The target is a rhodanese-like domain-containing protein from Hymenobacter, possibly just one domain of it, and the binder is a nanobody.

Target sequence: MVVLDVRTPEEFSTGHLRGAQNLNFRDPNFPSLLAGLDTTKTYVLYCASGNRSGKASVLMQEKGFRKLVNAGAYKDLKAAGVKTE

Starting nanobody: QVQLQESGGGLVQPGGSLRLSCAASGRTSDLFVMGWFRQAPGKGREFVASIFWAAGDTDYTDSVKGRFTISRDNAKNTMYLQMNNLKPEDTATYYCARDLSLLLERDPEDYAHWGQGTQVTVSS

Predicted complex (target, then binder):
């Protein structure tokens, strides 16, 4: 099970969910970066508003990822008490 | 406010089975982890199993793998622990716990909410 922060590295560095891996959706190489991921694992995606994580989820589904959860906006998750670092 | 209520504990012979339930009250999103912990007399709380509610991913301590199964019923807001082939060393107070983490956690200090506990005694 993997938590993906699909925000920019700058956004990630100012605060992120505990244990999240940063995979920048706006990186031109984002589709290539997906090729290094195990498609059989569960991925929980979030971004700033939920928009980028929604789009990333659609792309990952098209590439054969089995279980995807769009967790939505970082600000909402943090406000709800999800742990950050 | 989240409240957790365990049930299903009891006295059972070695090799027997029990199913524990943990009912959660109130509305919750699916973005949380629930776990089962146990505490034998004179010991700290030990991790048994955890589940990520949204996707159903699970984790187990080695000593219960193949014998215990954690599950959830989303419609009833209830987590279960099916315990098969029970052994005397499984005797403990069993607690359910919940945390707003998106990662499966084993450390009891990572869990914010706890039930009251239910006793499981495995004795011949």
């Amino acid at each position: 099970m993997v938590v993906l922060d699909v925000r920019t590295p700058e956004e990630f560095s100012t605060g992120h969910l505990r244990g999240a891996q940063n995979l920048n959706f706006r990186d031109p190489n984002f589709p290539s970066l997906l090729a290094g991921l195990d498609t059989t694992k569960t991925y929980v995606l979030y971004c700033a508003s939920g928009n980028r994580s929604g789009k990333a989820s659609v792309l990952m589904q098209e590439k054969g990822f089995r279980k995807l959860v769009n967790a939505g906006a970082y600000k909402d998750l943090k406000a709800a008490g999800v742990k950050t670092e | 406010q989240v409240q957790l209520q365990e049930s299903g504990g009891g006295l059972v012979q070695p090799g027997g089975s029990l199913r524990l339930s943990c009912a959660a009250s109130g509305r919750t999103s699916d973005l949380f982890v629930m776990g089962w912990f146990r505490q034998a007399p004179g010991k700290g709380r030990e991790f048994v199993a955890s589940i990520f509610w949204a996707a159903g991913d699970t984790d187990y301590t080695d000593s219960v793998k193949g014998r215990f199964t954690i599950s959830r019923d989303n419609a009833k807001n209830t987590m279960y622990l099916q315990m098969n082939n029970l052994k005397p060393e499984d005797t403990a107070t069993y607690y359910c716990a919940r945390d707003l983490s998106l990662l499966l956690e084993r450390d009891p200090e990572d869990y914010a909410h706890w039930g009251q506990g239910t006793q499981v005694t495995v004795s011949s």

The site combines a hydrophobic patch on the target (M1, V44, V69) with loop residues such as A71 and V82 and the positively charged R18, K67 and K83. Numbering is sequential along each chain, not by an antibody scheme.

All structures and outcomes here are computed, not measured. Each variant makes swaps in the nanobody and is compared with its parent, the best design so far.

## L31N/F52I

Binder L31 in CDR1 rests on target A71, and F52 in CDR2 lies against target M1 and V44. Would L31N/F52I hurt binding?

Yes, it is predicted to hurt badly, and no reliable complex emerges. Both swaps reduce hydrophobic surface, though their effects cannot be separated.

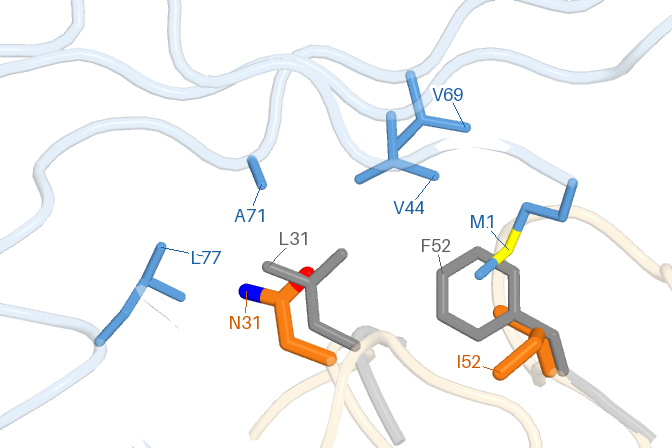
L31N/F52I near target M1, V44 and A71, with old side chains gray, new ones orange and target residues blue. Here and below, any dashes link polar atoms that lie close in one sampled model; the description keeps to bonds found in a majority of the models.

## D57L/L102Q

In CDR2, D57 touches target M1, hydrogen-bonds to T42 and forms a salt bridge with K67. L102 in CDR3 grazes hydrophobic target residues including V3, L17 and V82. True or false: D57L/L102Q changes binding very little.

False; predicted binding deteriorates sharply, leaving the pose uncertain. Leucine cannot make aspartate's polar bonds, and glutamine may suit greasy surroundings poorly.

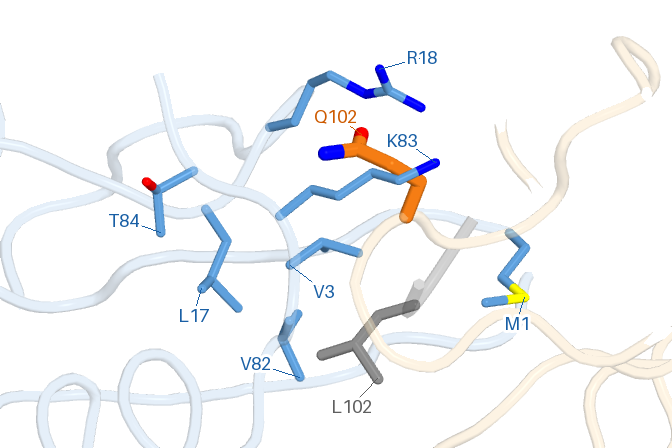
L102Q, laid onto the parent's pose, near target V3, L17 and V82.

## F52M

The ring of F52 covers target M1 and V44. Does the F52M variant lose affinity?

Yes, a large loss is predicted, with no dependable placement on the target. Methionine is also hydrophobic, so this patch probably needs the ring's flat, rigid shape.

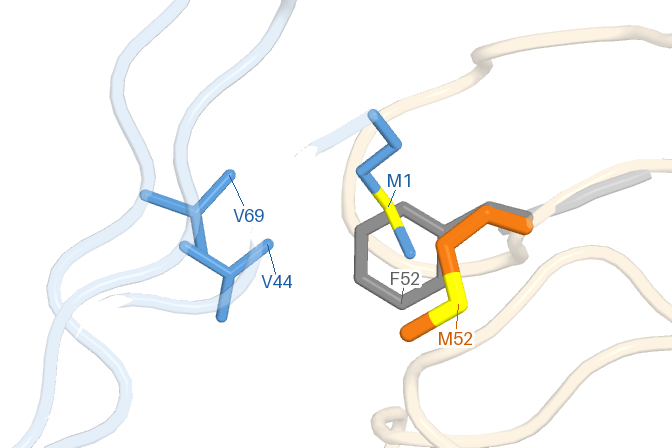
F52M beside target M1, V44 and V69.

## V33S/D99G

V33 in CDR1 makes no lasting target contact, while D99 in CDR3 forms a salt bridge with target K83. Would V33S/D99G hurt binding?

No, it should help, and this variant becomes the parent. Neither new residue holds the target, but binder L100 now lies against K83 and hydrogen-bonds to it, backbone to backbone. Glycine may let the loop settle differently, though S33 could contribute. The gain outweighs losing the salt bridge, D110's backbone bond to K83, and the contacts of A54 with target V69 and L100 with target G81.

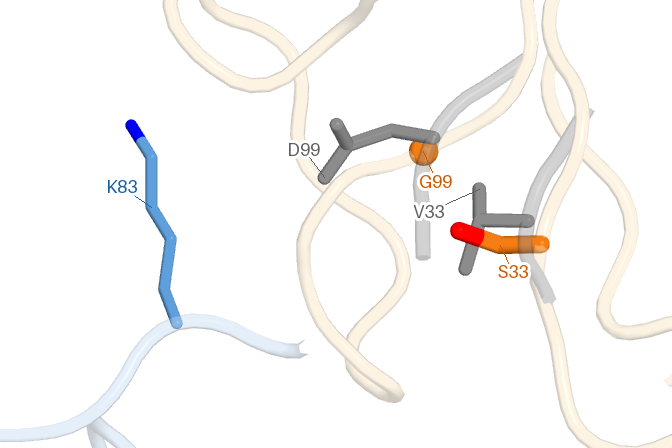
V33S/D99G with target K83.

## F52Y/S101Y

F52 sits on target M1 and V44, and S101 in CDR3 only brushes target R18 and V82. True or false: F52Y/S101Y changes binding very little.

False; modelled binding is much worse, and no convincing pose remains. A hydroxyl may be unwelcome on the hydrophobic patch, or tyrosine may be too large at 101.

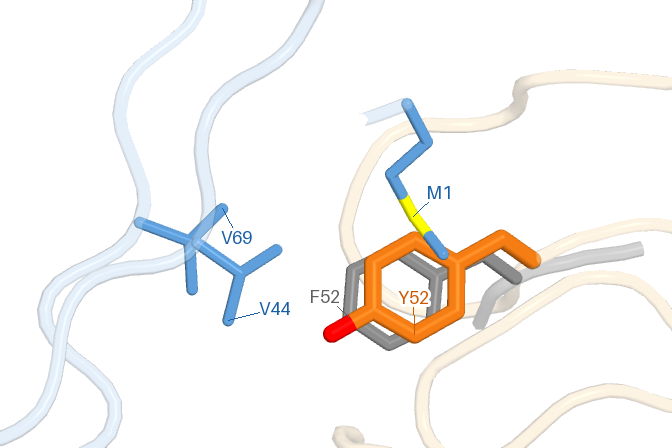
F52Y near target M1, V44 and V69.

## A55D

A55 in CDR2 makes a backbone hydrogen bond with target K67. Does the A55D variant lose affinity?

Yes, predicted affinity falls steeply, and the binder cannot be placed with confidence. An acid near a lysine looks attractive, but it may repel binder D57 or disturb the turn that makes the backbone bond.

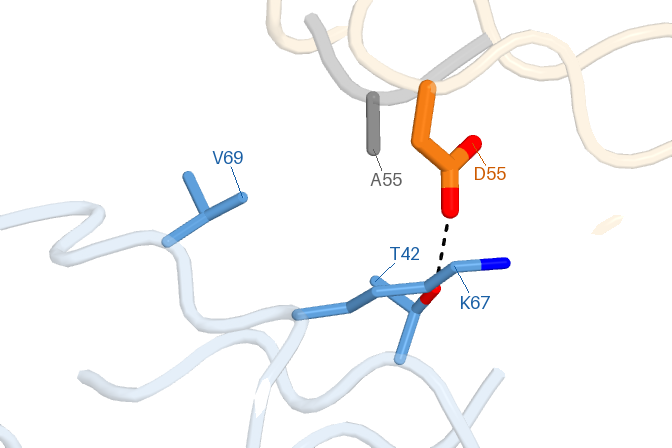
A55D near target T42, K67 and V69.

## D57N/S101P

D57 hydrogen-bonds to target T42 and pairs with K67, while S101 skims target R18 and V82. Would D57N/S101P hurt binding?

Yes, it is predicted to hurt greatly, with no trustworthy pose. Asparagine keeps aspartate's size but lacks the charge for a salt bridge. Proline could also distort CDR3, so either swap may be responsible.

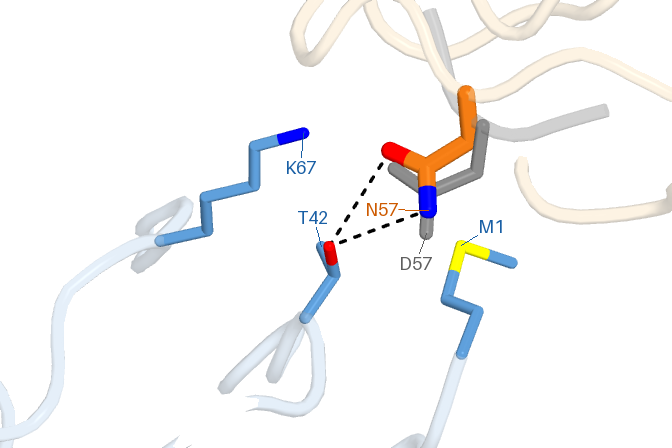
D57N beside target M1, T42 and K67.

## L100H

L100 leans on target K83 and shares a backbone hydrogen bond with it. True or false: L100H changes binding very little.

False; predicted binding weakens. Histidine keeps the same contacts, so they do not explain the decline. Leucine may simply suit the hydrocarbon stem of lysine better than a polar ring does.

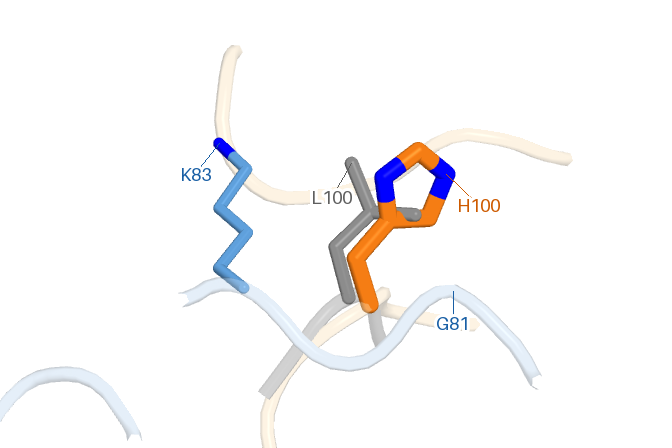
L100H with target G81 and K83.

## A112G

A112 in CDR3 has no steady contact with the target. Does the A112G variant lose affinity?

No, it is predicted to gain affinity and becomes the parent. Glycine does not engage the target either, but binder F32 now meets target L77, A54 returns to V69, and R98 hydrogen-bonds to the backbone of A80. L31 leaves target A71. The effect seems indirect, perhaps through added freedom at the base of CDR3.

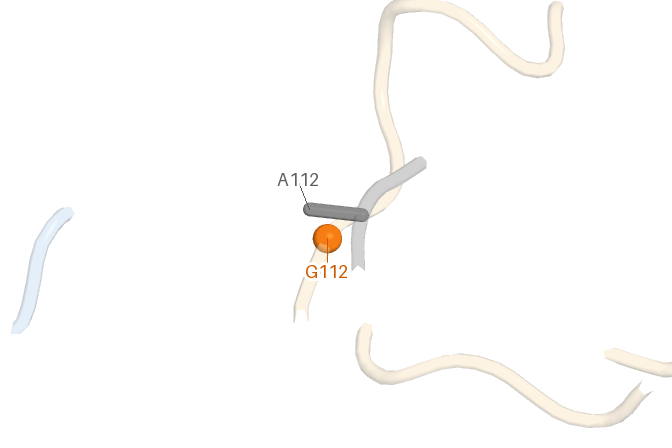
A112G, with no target residue close enough to draw.

## D30N/L100N

D30 in CDR1 just reaches target A80, and L100 holds target K83 through packing and a backbone bond. Would D30N/L100N hurt binding?

Yes, a large drop is expected. N100 retains the K83 contacts, but N30 has no steady partner. Binder F32 leaves target L77 and A80, and R98 loses its hydrogen bond, while L31 regains A71. A polar residue at 100 may again fit poorly, though D30N could share the blame.

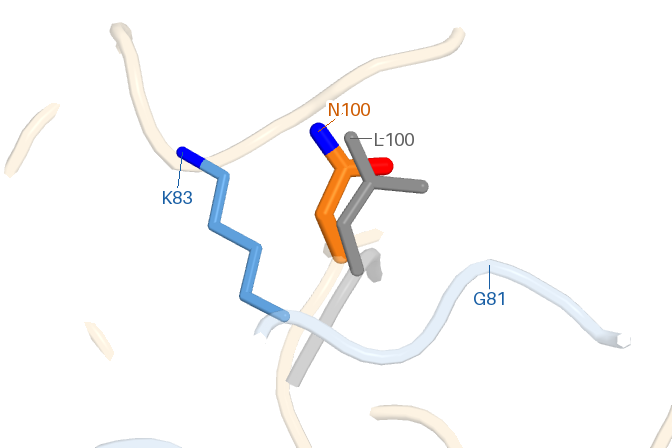
L100N near target G81 and K83.

## F52K/D110H

F52 now spans target M1, V44 and V69, and D110 in CDR3 forms salt bridges with target R18 and K83. True or false: F52K/D110H changes binding very little.

False; computed binding is far worse, and the pose becomes unclear. Lysine brings charge to a hydrophobic patch, while histidine removes an acid from between basic residues. Either could be costly.

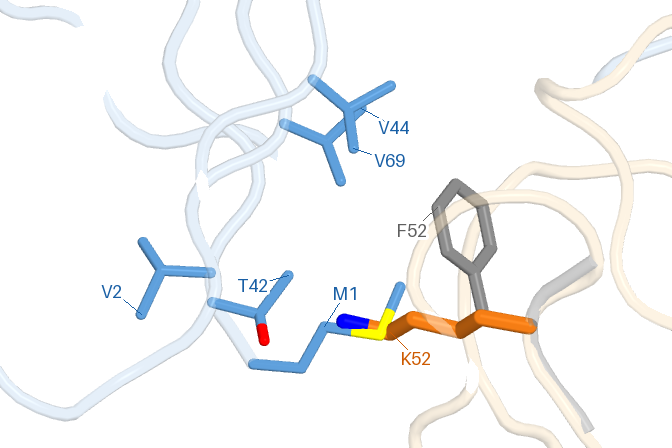
F52K, laid onto the parent's pose, near target M1, V44 and V69.

## D30E/R98K

D30 lightly touches target A80, whose backbone accepts a hydrogen bond from R98 in CDR3. Does the D30E/R98K variant lose affinity?

Yes, a loss is predicted, although both charges are preserved. Neither new residue keeps a steady contact. Binder F32, L103 and L104 come off target L77, V3 and M1 respectively, while L31 returns to A71. Lysine may lack arginine's reach, but its effect is not isolated.

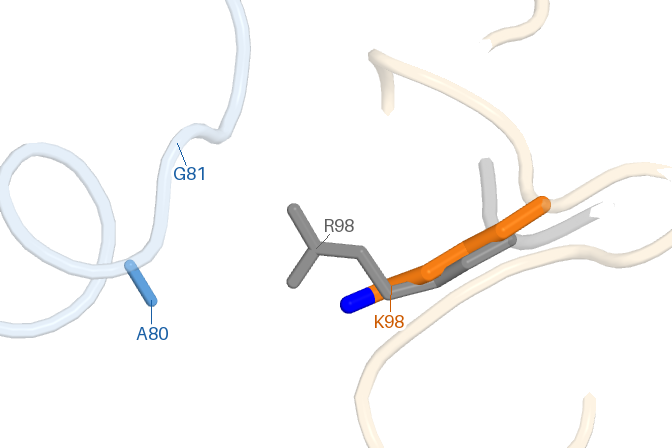
R98K near target A80 and G81.

## L102W/E109W

In CDR3, L102 nestles among target V3, L17 and V82, and E109 makes a backbone hydrogen bond with target K83. Would L102W/E109W hurt binding?

Yes, it should hurt severely, and no credible pose is found. Tryptophan may overfill the space that leucine occupies, or crowd the loop at 109.

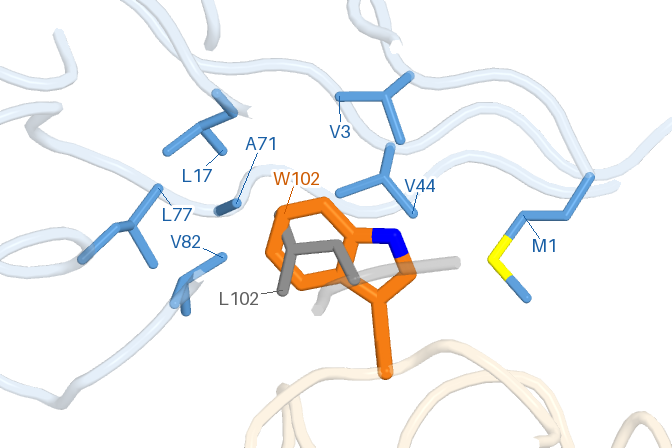
L102W among target V3, L17 and V82.

## E105W

E105 in CDR3 forms a salt bridge with target R18. True or false: E105W changes binding very little.

False; predicted binding deteriorates markedly. Tryptophan lies against R18 without the charge pairing. Binder F32 loses target L77, A80 and V82, while L31 regains A71. These distant changes suggest that the bulky ring shifts the whole binder.

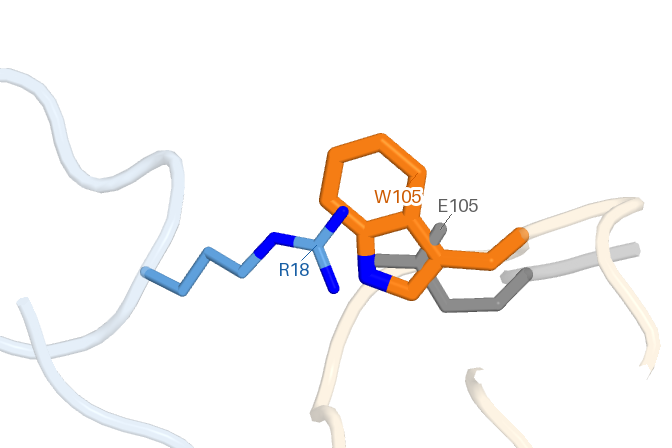
E105W beside target R18.

## L100H/E105W

L100 rests on target K83 and bonds to its backbone, while E105 pairs with target R18. Does the L100H/E105W variant lose affinity?

Yes, the modelled loss is large. H100 keeps the K83 contacts, but W105 hardly reaches R18. Binder F32 slips off target L77 and A80, and A54 off V69, as L31 returns to A71. Each swap is unfavorable alone, and combining them brings no rescue.

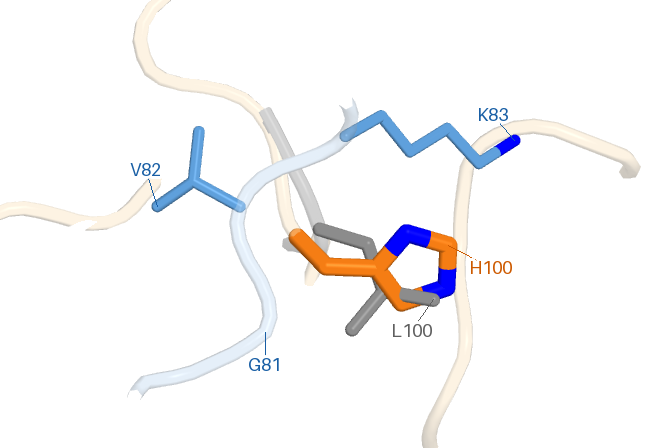
L100H near target G81, V82 and K83.

## L31I/E109G

In this parent, L31 has no steady target contact, and E109 makes a backbone hydrogen bond with target K83. Would L31I/E109G hurt binding?

No, it should help, and the variant is kept. I31 packs against both target A71 and L77, and G109 preserves the backbone bond, which needs no side chain. Isoleucine's branched shape may fit better, though neither swap is tested alone. Binder F32 loses target A80 and E105 loses its salt bridge with R18, so that bridge appears dispensable.

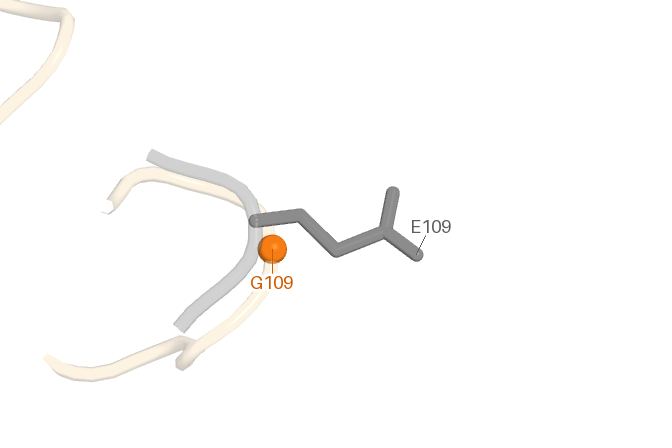
E109G, with no target residue near enough to show.

## The resulting design

The best design carries L31I/V33S/D99G/E109G/A112G. It is predicted to bind far better than the start, with moderate confidence in the modelled interface.

Final nanobody: QVQLQESGGGLVQPGGSLRLSCAASGRTSDIFSMGWFRQAPGKGREFVASIFWAAGDTDYTDSVKGRFTISRDNAKNTMYLQMNNLKPEDTATYYCARGLSLLLERDPGDYGHWGQGTQVTVSS

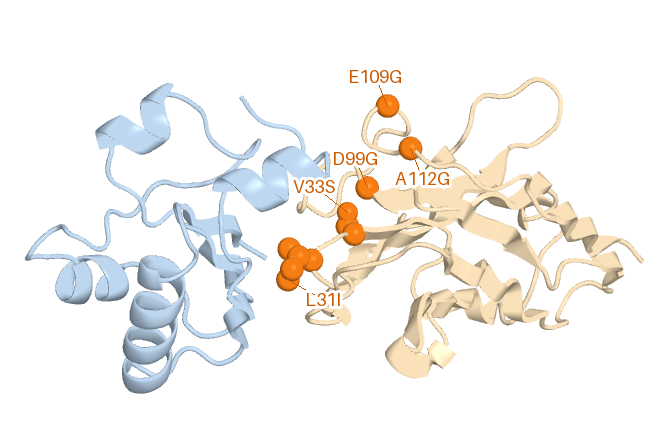
The final complex, with the target pale blue, the binder pale orange and the changed side chains as orange spheres.

## What this target wants

In CDR2, the predictions favor phenylalanine at 52 over target M1 and V44, and alanine at 55 for the backbone bond to K67. They also favor keeping D57 against target T42 and K67, although its replacements all come with a second swap.

Elsewhere, the favored design uses medium-sized aliphatic side chains: I31 on target A71 and L77, L100 on K83, L102 on L17 and V82, and L103 on V3. Binder D110 supplies the negative charge for target R18 and K83, and positions 100 and 109 hold K83 through backbone bonds. Glycine at 112 helps predicted binding, and glycines at 99 and 109 accompany gains, suggesting that CDR3 benefits from flexibility.

The predictions argue against replacing F52, adding an acid at 55, putting polar residues at 100 or placing tryptophan at 105. Less certainly, they also disfavor bulky aromatics elsewhere in CDR3.